Student: The target is a tellurite resistance protein from Alphaproteobacteria: MSYVRWSRNVNSHKTPSNQRPEGLPDGVEPYRQSPVFTQDSVPDAFLQEHNTKDGVWAVIHVDSGKLFFEVPSTGTEKTLEAGDITVAEPVVPHRVEPIGAVSFWVEFWR

The starting binder is a nanobody: EVQLVESGGGTVQPGGSLRLSCEVSGTTSGLYAMGWDRQAPGKQRELVATITSGGGTNYADSVKGRFAISRDKDKNTVYLEMNNLKPEDTAVYYCDVRVFDLYEPLERHSWGQGTQVTVSS

A model of the two together, with the target as the first chain:
């Protein structure tokens, strides 16, 4: 699946939900979404250590397949599967790596 | 910010070939898609070809089998090999890149100034 036309579908993922991911402080709200990425479209920068600026939490959603998630400073390593989410805290370097075919996206909160 | 420099346009006879290049510079760590659009006089801009960071390609039906998109990852350069050119390929061709800035975060979409391709008579 290619997401080269991602900008046309800025609201391509409607999320319900009254589910607030664990690890978010009170008072932050979602405000932006990434495109949906696959093993074929994920930018190289995601595969290396990176971080959001202060005050921005990244909530990673896996729609299909498996995605490795790592926070080297804490030793955190997770393999996310379809339906899983995880939170990357502001400023803290982290990275992801597709494990085979995968579809995932990021919702940013502040 | 990214900066795009297109080159390789020109005038050729029908059946001829050209190779367009787009050098992408600046803050490129979040590049996830690159490609080419074109706009002929009096027509709307149309997507010609795209290539993702992982190498997946897509083409407009009107150019399939005649055009080939590729990239040199080391140079952040995108190429469009254009073969068997026809008068209807006459247009300004724009390099088109998409970057997801992981830090802000923010999606950015950039185009170059364009390079003219004329399939002559």
């Amino acid at each position: 699946m290619s997401y080269v036309r991602w900008s046309r579908n800025v609201n391509s993922h409607k999320t319900p939900s009254n589910q607030r991911p664990e690890g978010l402080p009170d008072g932050v709200e979602p405000y932006r979404q990434s495109p949906v990425f696959t093993q074929d479209s994920v930018p190289d920068a995601f595969l290396q250590e990176h971080n959001t600026k202060d005050g921005v939490w990244a909530v990673i959603h896996v729609d299909s397949g498996k995605l490795f998630f790592e926070v080297p400073s804490t030793g955190t390593e997770k393999t996310l599967e379809a339906g899983d989410i995880t939170v990357a805290e502001p400023v803290v370097p982290h990275r992801v790596e597709p494990i085979g075919a995968v579809s995932f996206w990021v919702e940013f909160w502040r | 910010e990214v900066q795009l420099v297109e080159s390789g346009g020109g005038t050729v006879q029908p059946g001829g070939s050209l190779r367009l290049s787009c050098e992408v510079s600046g803050t490129t760590s979040g590049l996830y898609a690159m490609g080419w659009d074109r706009q002929a006089p009096g027509k709307q801009r149309e997507l010609v070809a795209t290539i993702t960071s992982g190498g997946g390609t897509n083409y407009a039906d009107s150019v399939k089998g005649r055009f080939a998109i590729s990239r040199d990852k080391d140079k952040n350069t995108v190429y469009l090999e254009m073969n068997n050119l026809k008068p209807e390929d006459t247009a300004v061709y724009y390099c088109d890149v998409r970057v997801f800035d992981l830090y802000e975060p923010l999606e950015r979409h950039s185009w170059g100034q364009g390079t003219q391709v004329t399939v002559s008579s």

Where do they meet?

Tutor: Numbering each chain sequentially, binder CDR1 covers target Pro35, Phe37, Pro43 and Ala45, while CDR2 hydrogen-bonds to the target backbone from Asp40 to Val42. CDR3 reaches target Phe46, Phe108 and the loop from His50 to Lys53. All structures and outcomes here are computed, and none is measured.

Student: With the starting binder as the current lead, what does p.Phe100Trp/p.Tyr103Ser/p.Glu104Pro/p.Glu107Thr do in CDR3?

Tutor: Predicted binding is far weaker. Binder Phe100 normally nestles among target Pro35, Phe37, Phe46 and Phe108, and binder Tyr103 and Glu104 hold target Lys53. The variant has no reliable pose, so the cause is uncertain, though tryptophan may be too bulky.

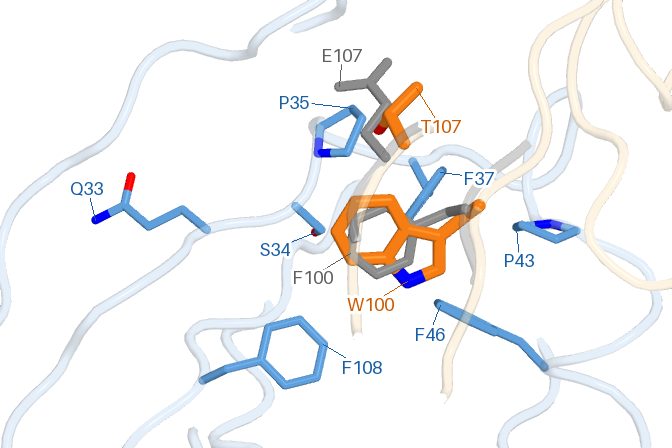
Changes p.Phe100Trp/p.Glu107Thr near target Pro35, Phe37 and Phe46, with old side chains gray, new ones orange and target residues blue. Each close-up shows one of several predicted models, with close polar atoms joined by dashes; some don't hold up in repeat predictions, and the text doesn't count them.

Student: And p.Ser53His/p.Tyr103Ile?

Tutor: It is predicted to bind about equally well. In CDR2, His53 trades serine's hydrogen bonds to the target backbone for one to target Asp44. Ile103 still touches target Lys53, but binder Glu104 loses its salt bridge there. Gains and losses may cancel, and the current lead stays.

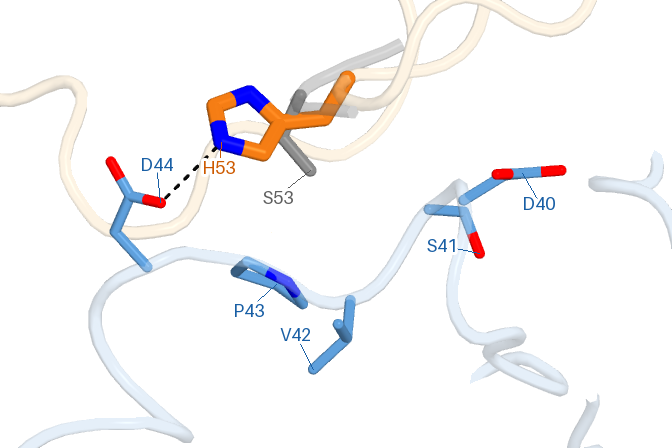
Change p.Ser53His beside target Asp40 through Asp44.

Student: What about p.Leu31Trp/p.Glu107Tyr?

Tutor: The modelled interaction gets much weaker. In CDR1, Trp31 only grazes target Pro43, as leucine does. Tyr107 gains packing against target Val10 and Pro35, but binder Phe100 loses target Phe46. Added bulk at the edge may disturb the central packing.

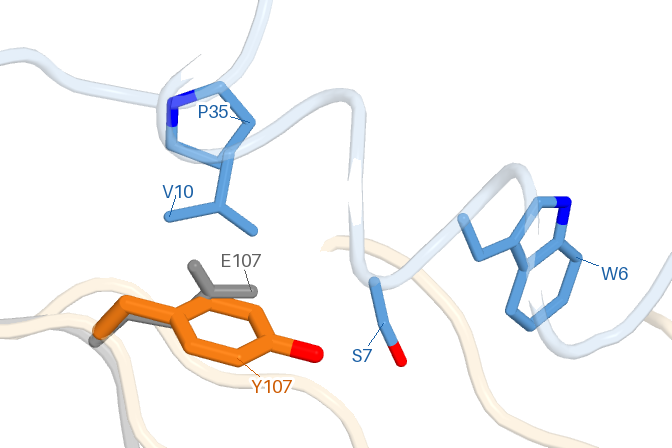
Change p.Glu107Tyr with target Val10 and Pro35.

Student: How does p.Gly30Leu/p.Tyr32Leu/p.Gly54His/p.Phe100Leu fare?

Tutor: It is predicted to bind far worse, and its placement is uncertain. The binder loses both rings lying against target Pro35 and Phe37, which leucines may replace poorly. Two glycines also gain bulk, including Gly54, whose backbone bonds to target Asp40.

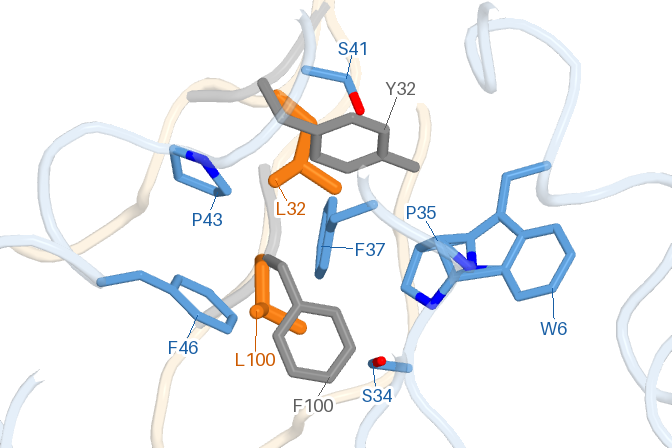
Changes p.Phe100Leu/p.Tyr32Leu, overlaid on the earlier pose, near target Pro35, Phe37 and Phe46.

Student: What happens with p.Gly30Arg/p.Tyr32Phe/p.Tyr103Asp?

Tutor: Predicted binding is much weaker. Phe32 keeps tyrosine's packing partners, and Arg30 stays marginal. Asp103 gives up packing on target Thr52 and a backbone bond to target Lys53, while binder Leu102 and Pro105 also lose contacts. I suspect a loosened CDR3.

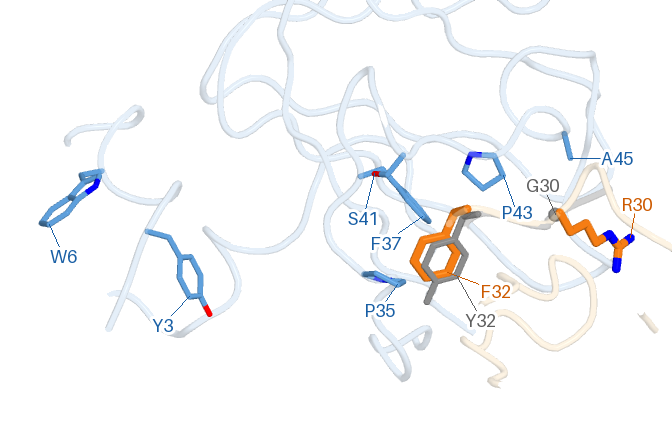
Changes p.Tyr32Phe/p.Gly30Arg near target Pro35, Phe37, Pro43 and Ala45.

Student: And p.Ser29Glu/p.Tyr32Phe/p.Phe100Val/p.Leu102Asn?

Tutor: That is computed to be highly unfavorable, with no dependable pose. Binder Phe100 and Leu102 both cover target Phe46, and a small valine and polar asparagine probably serve that greasy surface poorly. Glu29 could also upset serine's backbone bond to target Ala45.

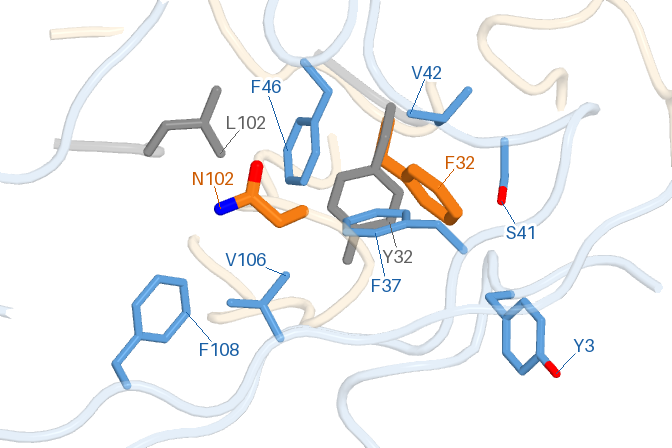
Changes p.Leu102Asn/p.Tyr32Phe, placed on the earlier pose, near target Phe37, Phe46 and Phe108.

Student: What of p.Thr28Ile/p.Ala33Ile/p.Gly54Ser/p.Tyr103Arg?

Tutor: The variant is predicted to bind much worse. Binder Gly54 and Tyr103 ordinarily make backbone bonds to target Asp40 and Lys53, while Thr28 and Ala33 in CDR1 have no steady partner. No trustworthy pose emerges, so contacts cannot identify the culprit.

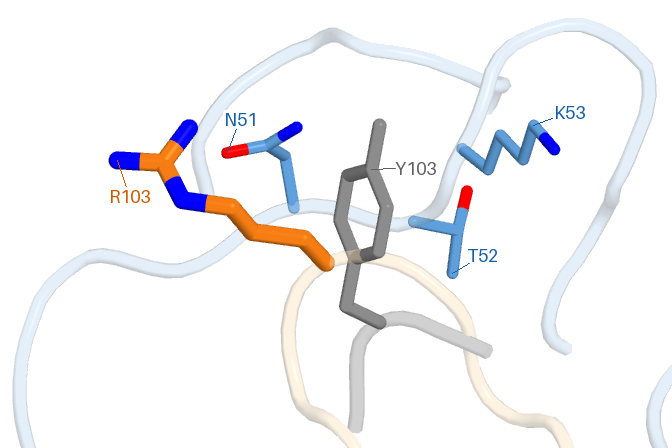
Change p.Tyr103Arg beside target Asn51, Thr52 and Lys53.

Student: What does p.Glu104Asp/p.Leu106Asn do?

Tutor: Predicted binding is essentially unchanged, so the current lead stands. The shorter Asp104 keeps the salt bridge to target Lys53, and Asn106, like leucine, hardly reaches target Arg32. The binder's framework picks up target Tyr3, while its Phe100 loses target Phe46.

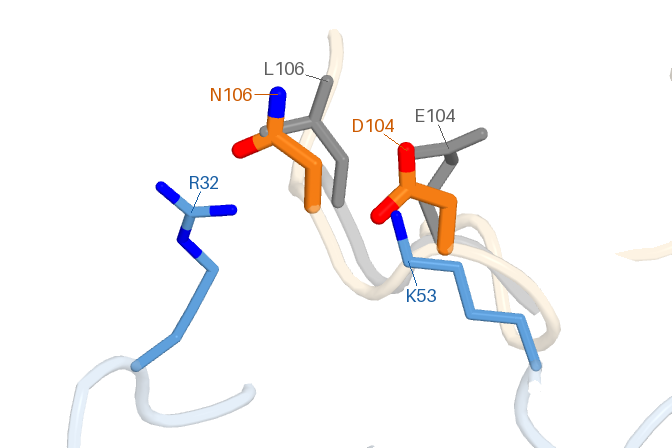
Changes p.Glu104Asp/p.Leu106Asn with target Arg32 and Lys53.

Student: How about p.Tyr32Trp/p.Ser53Pro?

Tutor: This one is predicted to bind better and becomes the current lead. The broader Trp32 keeps target Pro35, Phe37 and Pro43 and adds Ser41. Pro53 exchanges serine's hydrogen bonds for packing on target Ser41, perhaps stiffening CDR2. Binder Ser29 also gains a backbone bond to target Asp44. Either change could be responsible.

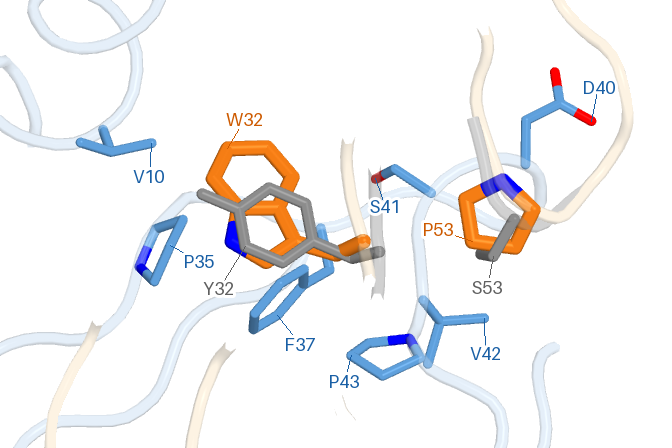
Changes p.Tyr32Trp/p.Ser53Pro near target Pro35, Phe37, Ser41 and Pro43.

Student: And p.Ser29Asn/p.Gly30Asn/p.Pro105Ile?

Tutor: The modelled interaction gets far weaker, and the pose is unresolved. In the current lead, Ser29 bonds to the backbone of target Asp44 and Ala45, and Pro105 rests on target Val56 and Phe108. Replacing glycine and proline may reshape both binder loops.

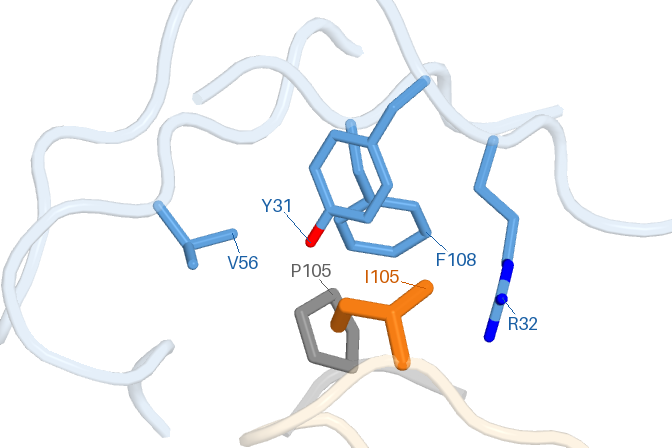
Change p.Pro105Ile near target Arg32, Val56 and Phe108.

Student: What comes of p.Ala33Leu/p.Thr52Ala/p.Glu104Leu/p.Glu107Pro?

Tutor: Predicted binding is much weaker, again without a credible pose. Binder Ala52 lacks threonine's hydroxyl for bonding to the target Asp40 backbone, and Leu104 cannot form a salt bridge with target Lys53. The other two positions have little contact, but their changes could alter loop shape.

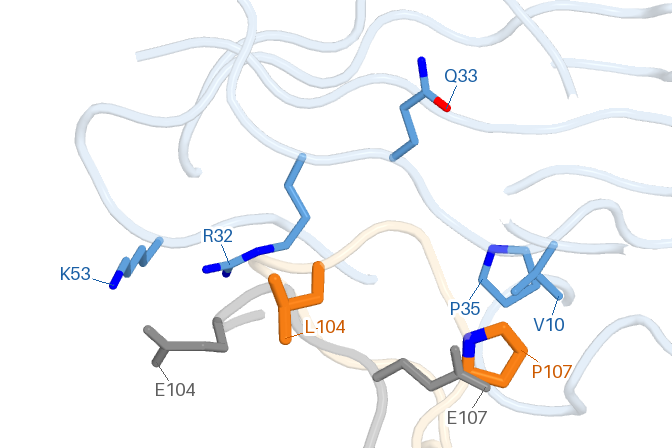
Changes p.Glu104Leu/p.Glu107Pro, superposed on the earlier pose, near target Arg32, Pro35 and Lys53.

Student: What about p.Trp32Phe/p.Leu102Phe/p.Tyr103Arg?

Tutor: Predicted binding is stronger, making this the current lead. Binder Leu102 touches target Ala45, Phe46 and His50, whereas Phe102 leaves Ala45 and extends to target Asn51, Thr52, Ala58, His94, Val106 and Phe108. The ring seems to fill a largely aromatic pocket, a likely but unisolated source of the gain. Binder Phe32 loses target Ser41, and Arg103 keeps the backbone bond to target Lys53.

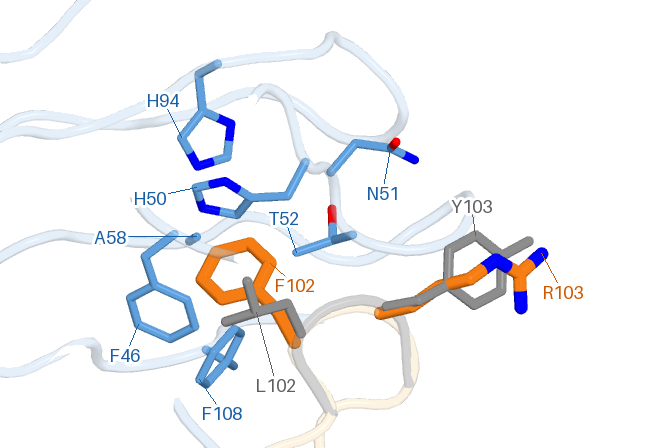
Changes p.Leu102Phe/p.Tyr103Arg with target Phe46, His50, Thr52, His94 and Phe108.

Student: And p.Leu31Ala/p.Gly54Ser/p.Gly56Ser/p.Val99Thr?

Tutor: The modelled interaction gets stronger, and all these changes carry forward into the current lead. Binder Ser54 keeps glycine's backbone bond to target Asp40 and adds another hydrogen bond, while Ser56 newly packs against that residue. Small hydroxyl side chains plausibly suit this acidic loop. Ala31 stays peripheral and Thr99 has no steady contact, though indirect effects are possible.

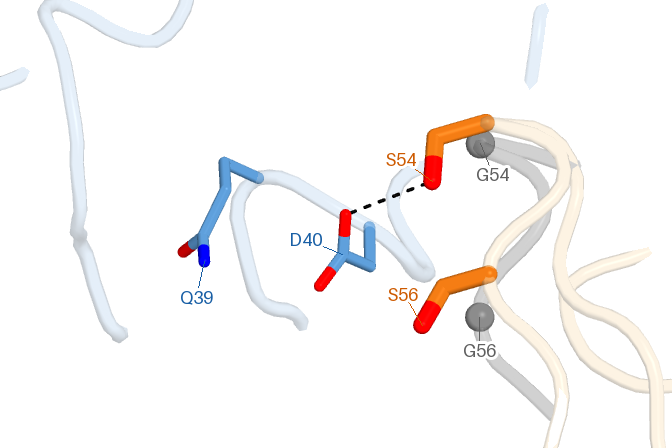
Changes p.Gly54Ser/p.Gly56Ser beside target Gln39 and Asp40.

Student: How does p.Phe100Tyr/p.Glu104Leu turn out?

Tutor: It is computed to be very unfavorable. Binder Tyr100 leaves the hydrophobic patch for target Lys53. Leu104 lands on target Phe46 and Phe108 instead, although glutamate there hardly touches the target in the current lead. Perhaps the patch cannot accommodate tyrosine's hydroxyl, and CDR3 rearranges.

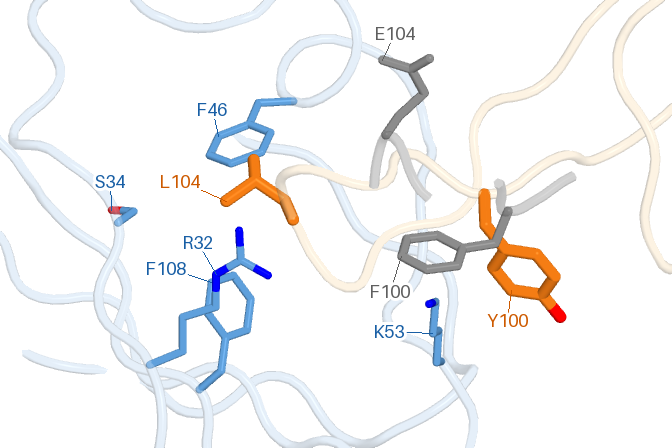
Changes p.Phe100Tyr/p.Glu104Leu, with the old binder laid onto the new pose, near target Phe46, Lys53 and Phe108.

Student: What does p.Ala31Ile/p.Pro53Ser/p.Ser56Ala/p.Phe102Ile do?

Tutor: It is predicted to bind far worse. Binder Ile102 reaches only target Ala45, Phe46 and His50, much as leucine does at the start. Ser53 regains hydrogen bonds to the target backbone, Ala56 still touches target Asp40, and Ile31 remains marginal. The recovered bonds apparently cannot make up for an underfilled pocket.

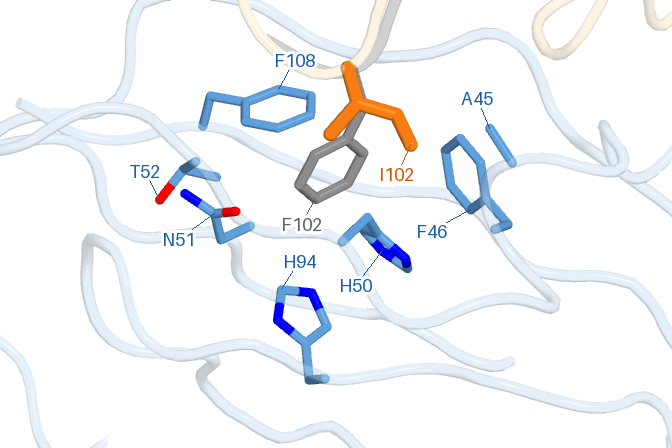
Change p.Phe102Ile near target Phe46, His50, His94 and Phe108.

Student: And p.Phe100Tyr/p.Glu107Arg?

Tutor: Predicted binding is far weaker, with no convincing pose. Tyr100 again brings a hydroxyl to a hydrophobic contact, and Arg107 reverses the charge of a binder residue resting on target Pro35. Both Tyr100 variants fare badly, which casts suspicion on it without isolating it.

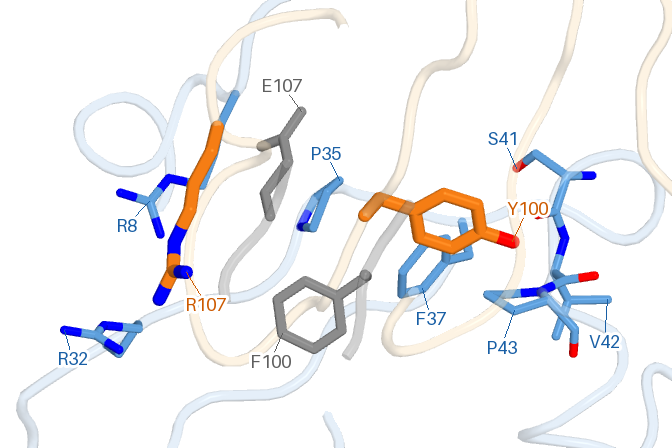
Changes p.Phe100Tyr/p.Glu107Arg, overlaid on the earlier pose, near target Arg32, Pro35 and Phe37.

Student: What happens with p.Ser54Asn/p.Ser56Gln/p.Asn58Leu/p.Arg103Gly?

Tutor: The modelled interaction gets much weaker, and the binder's position is unclear. Larger amides may crowd target Asp40, where the serines fit. Binder Asn58 and Arg103 have little contact in the current lead, though glycine could make CDR3 too flexible.

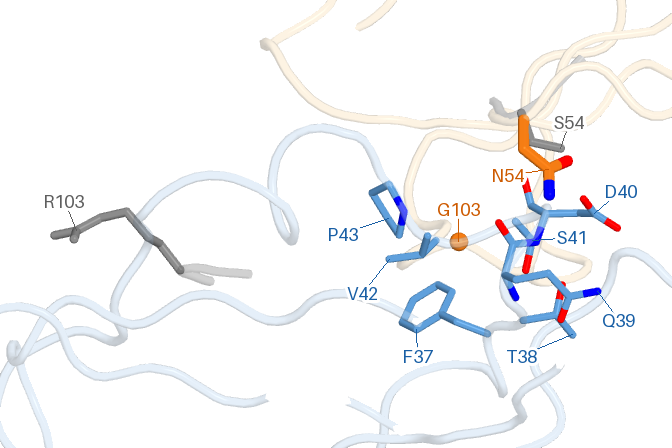
Changes p.Ser54Asn/p.Arg103Gly, set on the earlier pose, with target Phe37 through Pro43.

Student: How about p.Gly30Val/p.Thr52Val/p.Arg103Leu?

Tutor: That is computed to be strongly unfavorable. Binder Val52 resembles threonine in shape but lacks its hydroxyl, and its contact with target Asp40 disappears. The pose shifts, and binder Ser56 loses that residue too. Val30 and Leu103 only skim the target, so the missing hydrogen bond is a plausible cause.

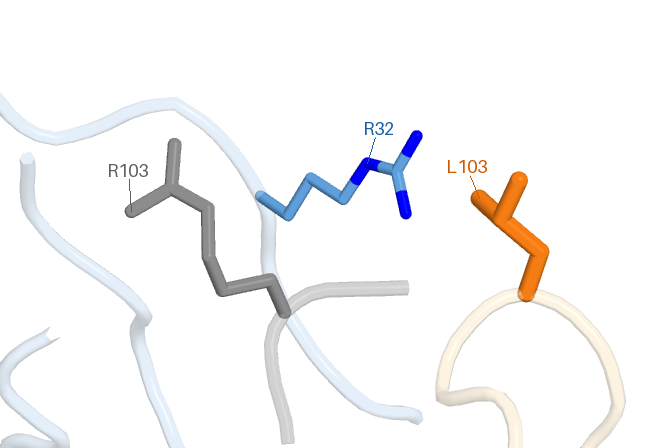
Change p.Arg103Leu near target Arg32, with the old binder laid onto the new pose.

Student: Which design is best overall?

Tutor: The current lead, which carries p.Leu31Ala/p.Tyr32Phe/p.Ser53Pro/p.Gly54Ser/p.Gly56Ser/p.Val99Thr/p.Leu102Phe/p.Tyr103Arg. It has a confidently modelled interface and is predicted to bind far better than the start: EVQLVESGGGTVQPGGSLRLSCEVSGTTSGAFAMGWDRQAPGKQRELVATITPSGSTNYADSVKGRFAISRDKDKNTVYLEMNNLKPEDTAVYYCDVRTFDFREPLERHSWGQGTQVTVSS

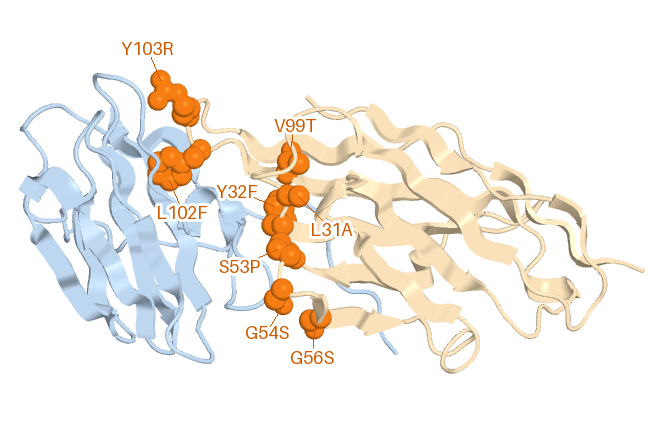
The whole final complex, with the target pale blue, the binder pale orange and side chains that differ from the start as orange spheres.

Student: So what does this target want from a binder?

Tutor: The predictions favor an aromatic core. Binder Phe100 covers target Pro35, Phe37, Phe46 and Phe108, and Phe102 fills the pocket lined by target Phe46, His50, His94 and Val106. Binder position 32 takes a ring against target Pro35, Phe37 and Pro43, with tyrosine, tryptophan and phenylalanine all accommodated.

Around target Asp40, they favor small hydroxyl-bearing residues, namely binder Thr52, Ser54 and Ser56, with Pro53 against target Ser41. At the edges, the best design retains binder Ser29 for backbone bonds, Pro105 for packing and framework Lys73 for a salt bridge to target Asp44.

They disfavor replacing binder Phe100, putting aliphatic or polar residues in place of Phe102, removing the Thr52 hydroxyl, and adding bulk at binder positions 30 and 31. Each warning is an inference from variants that combine several changes.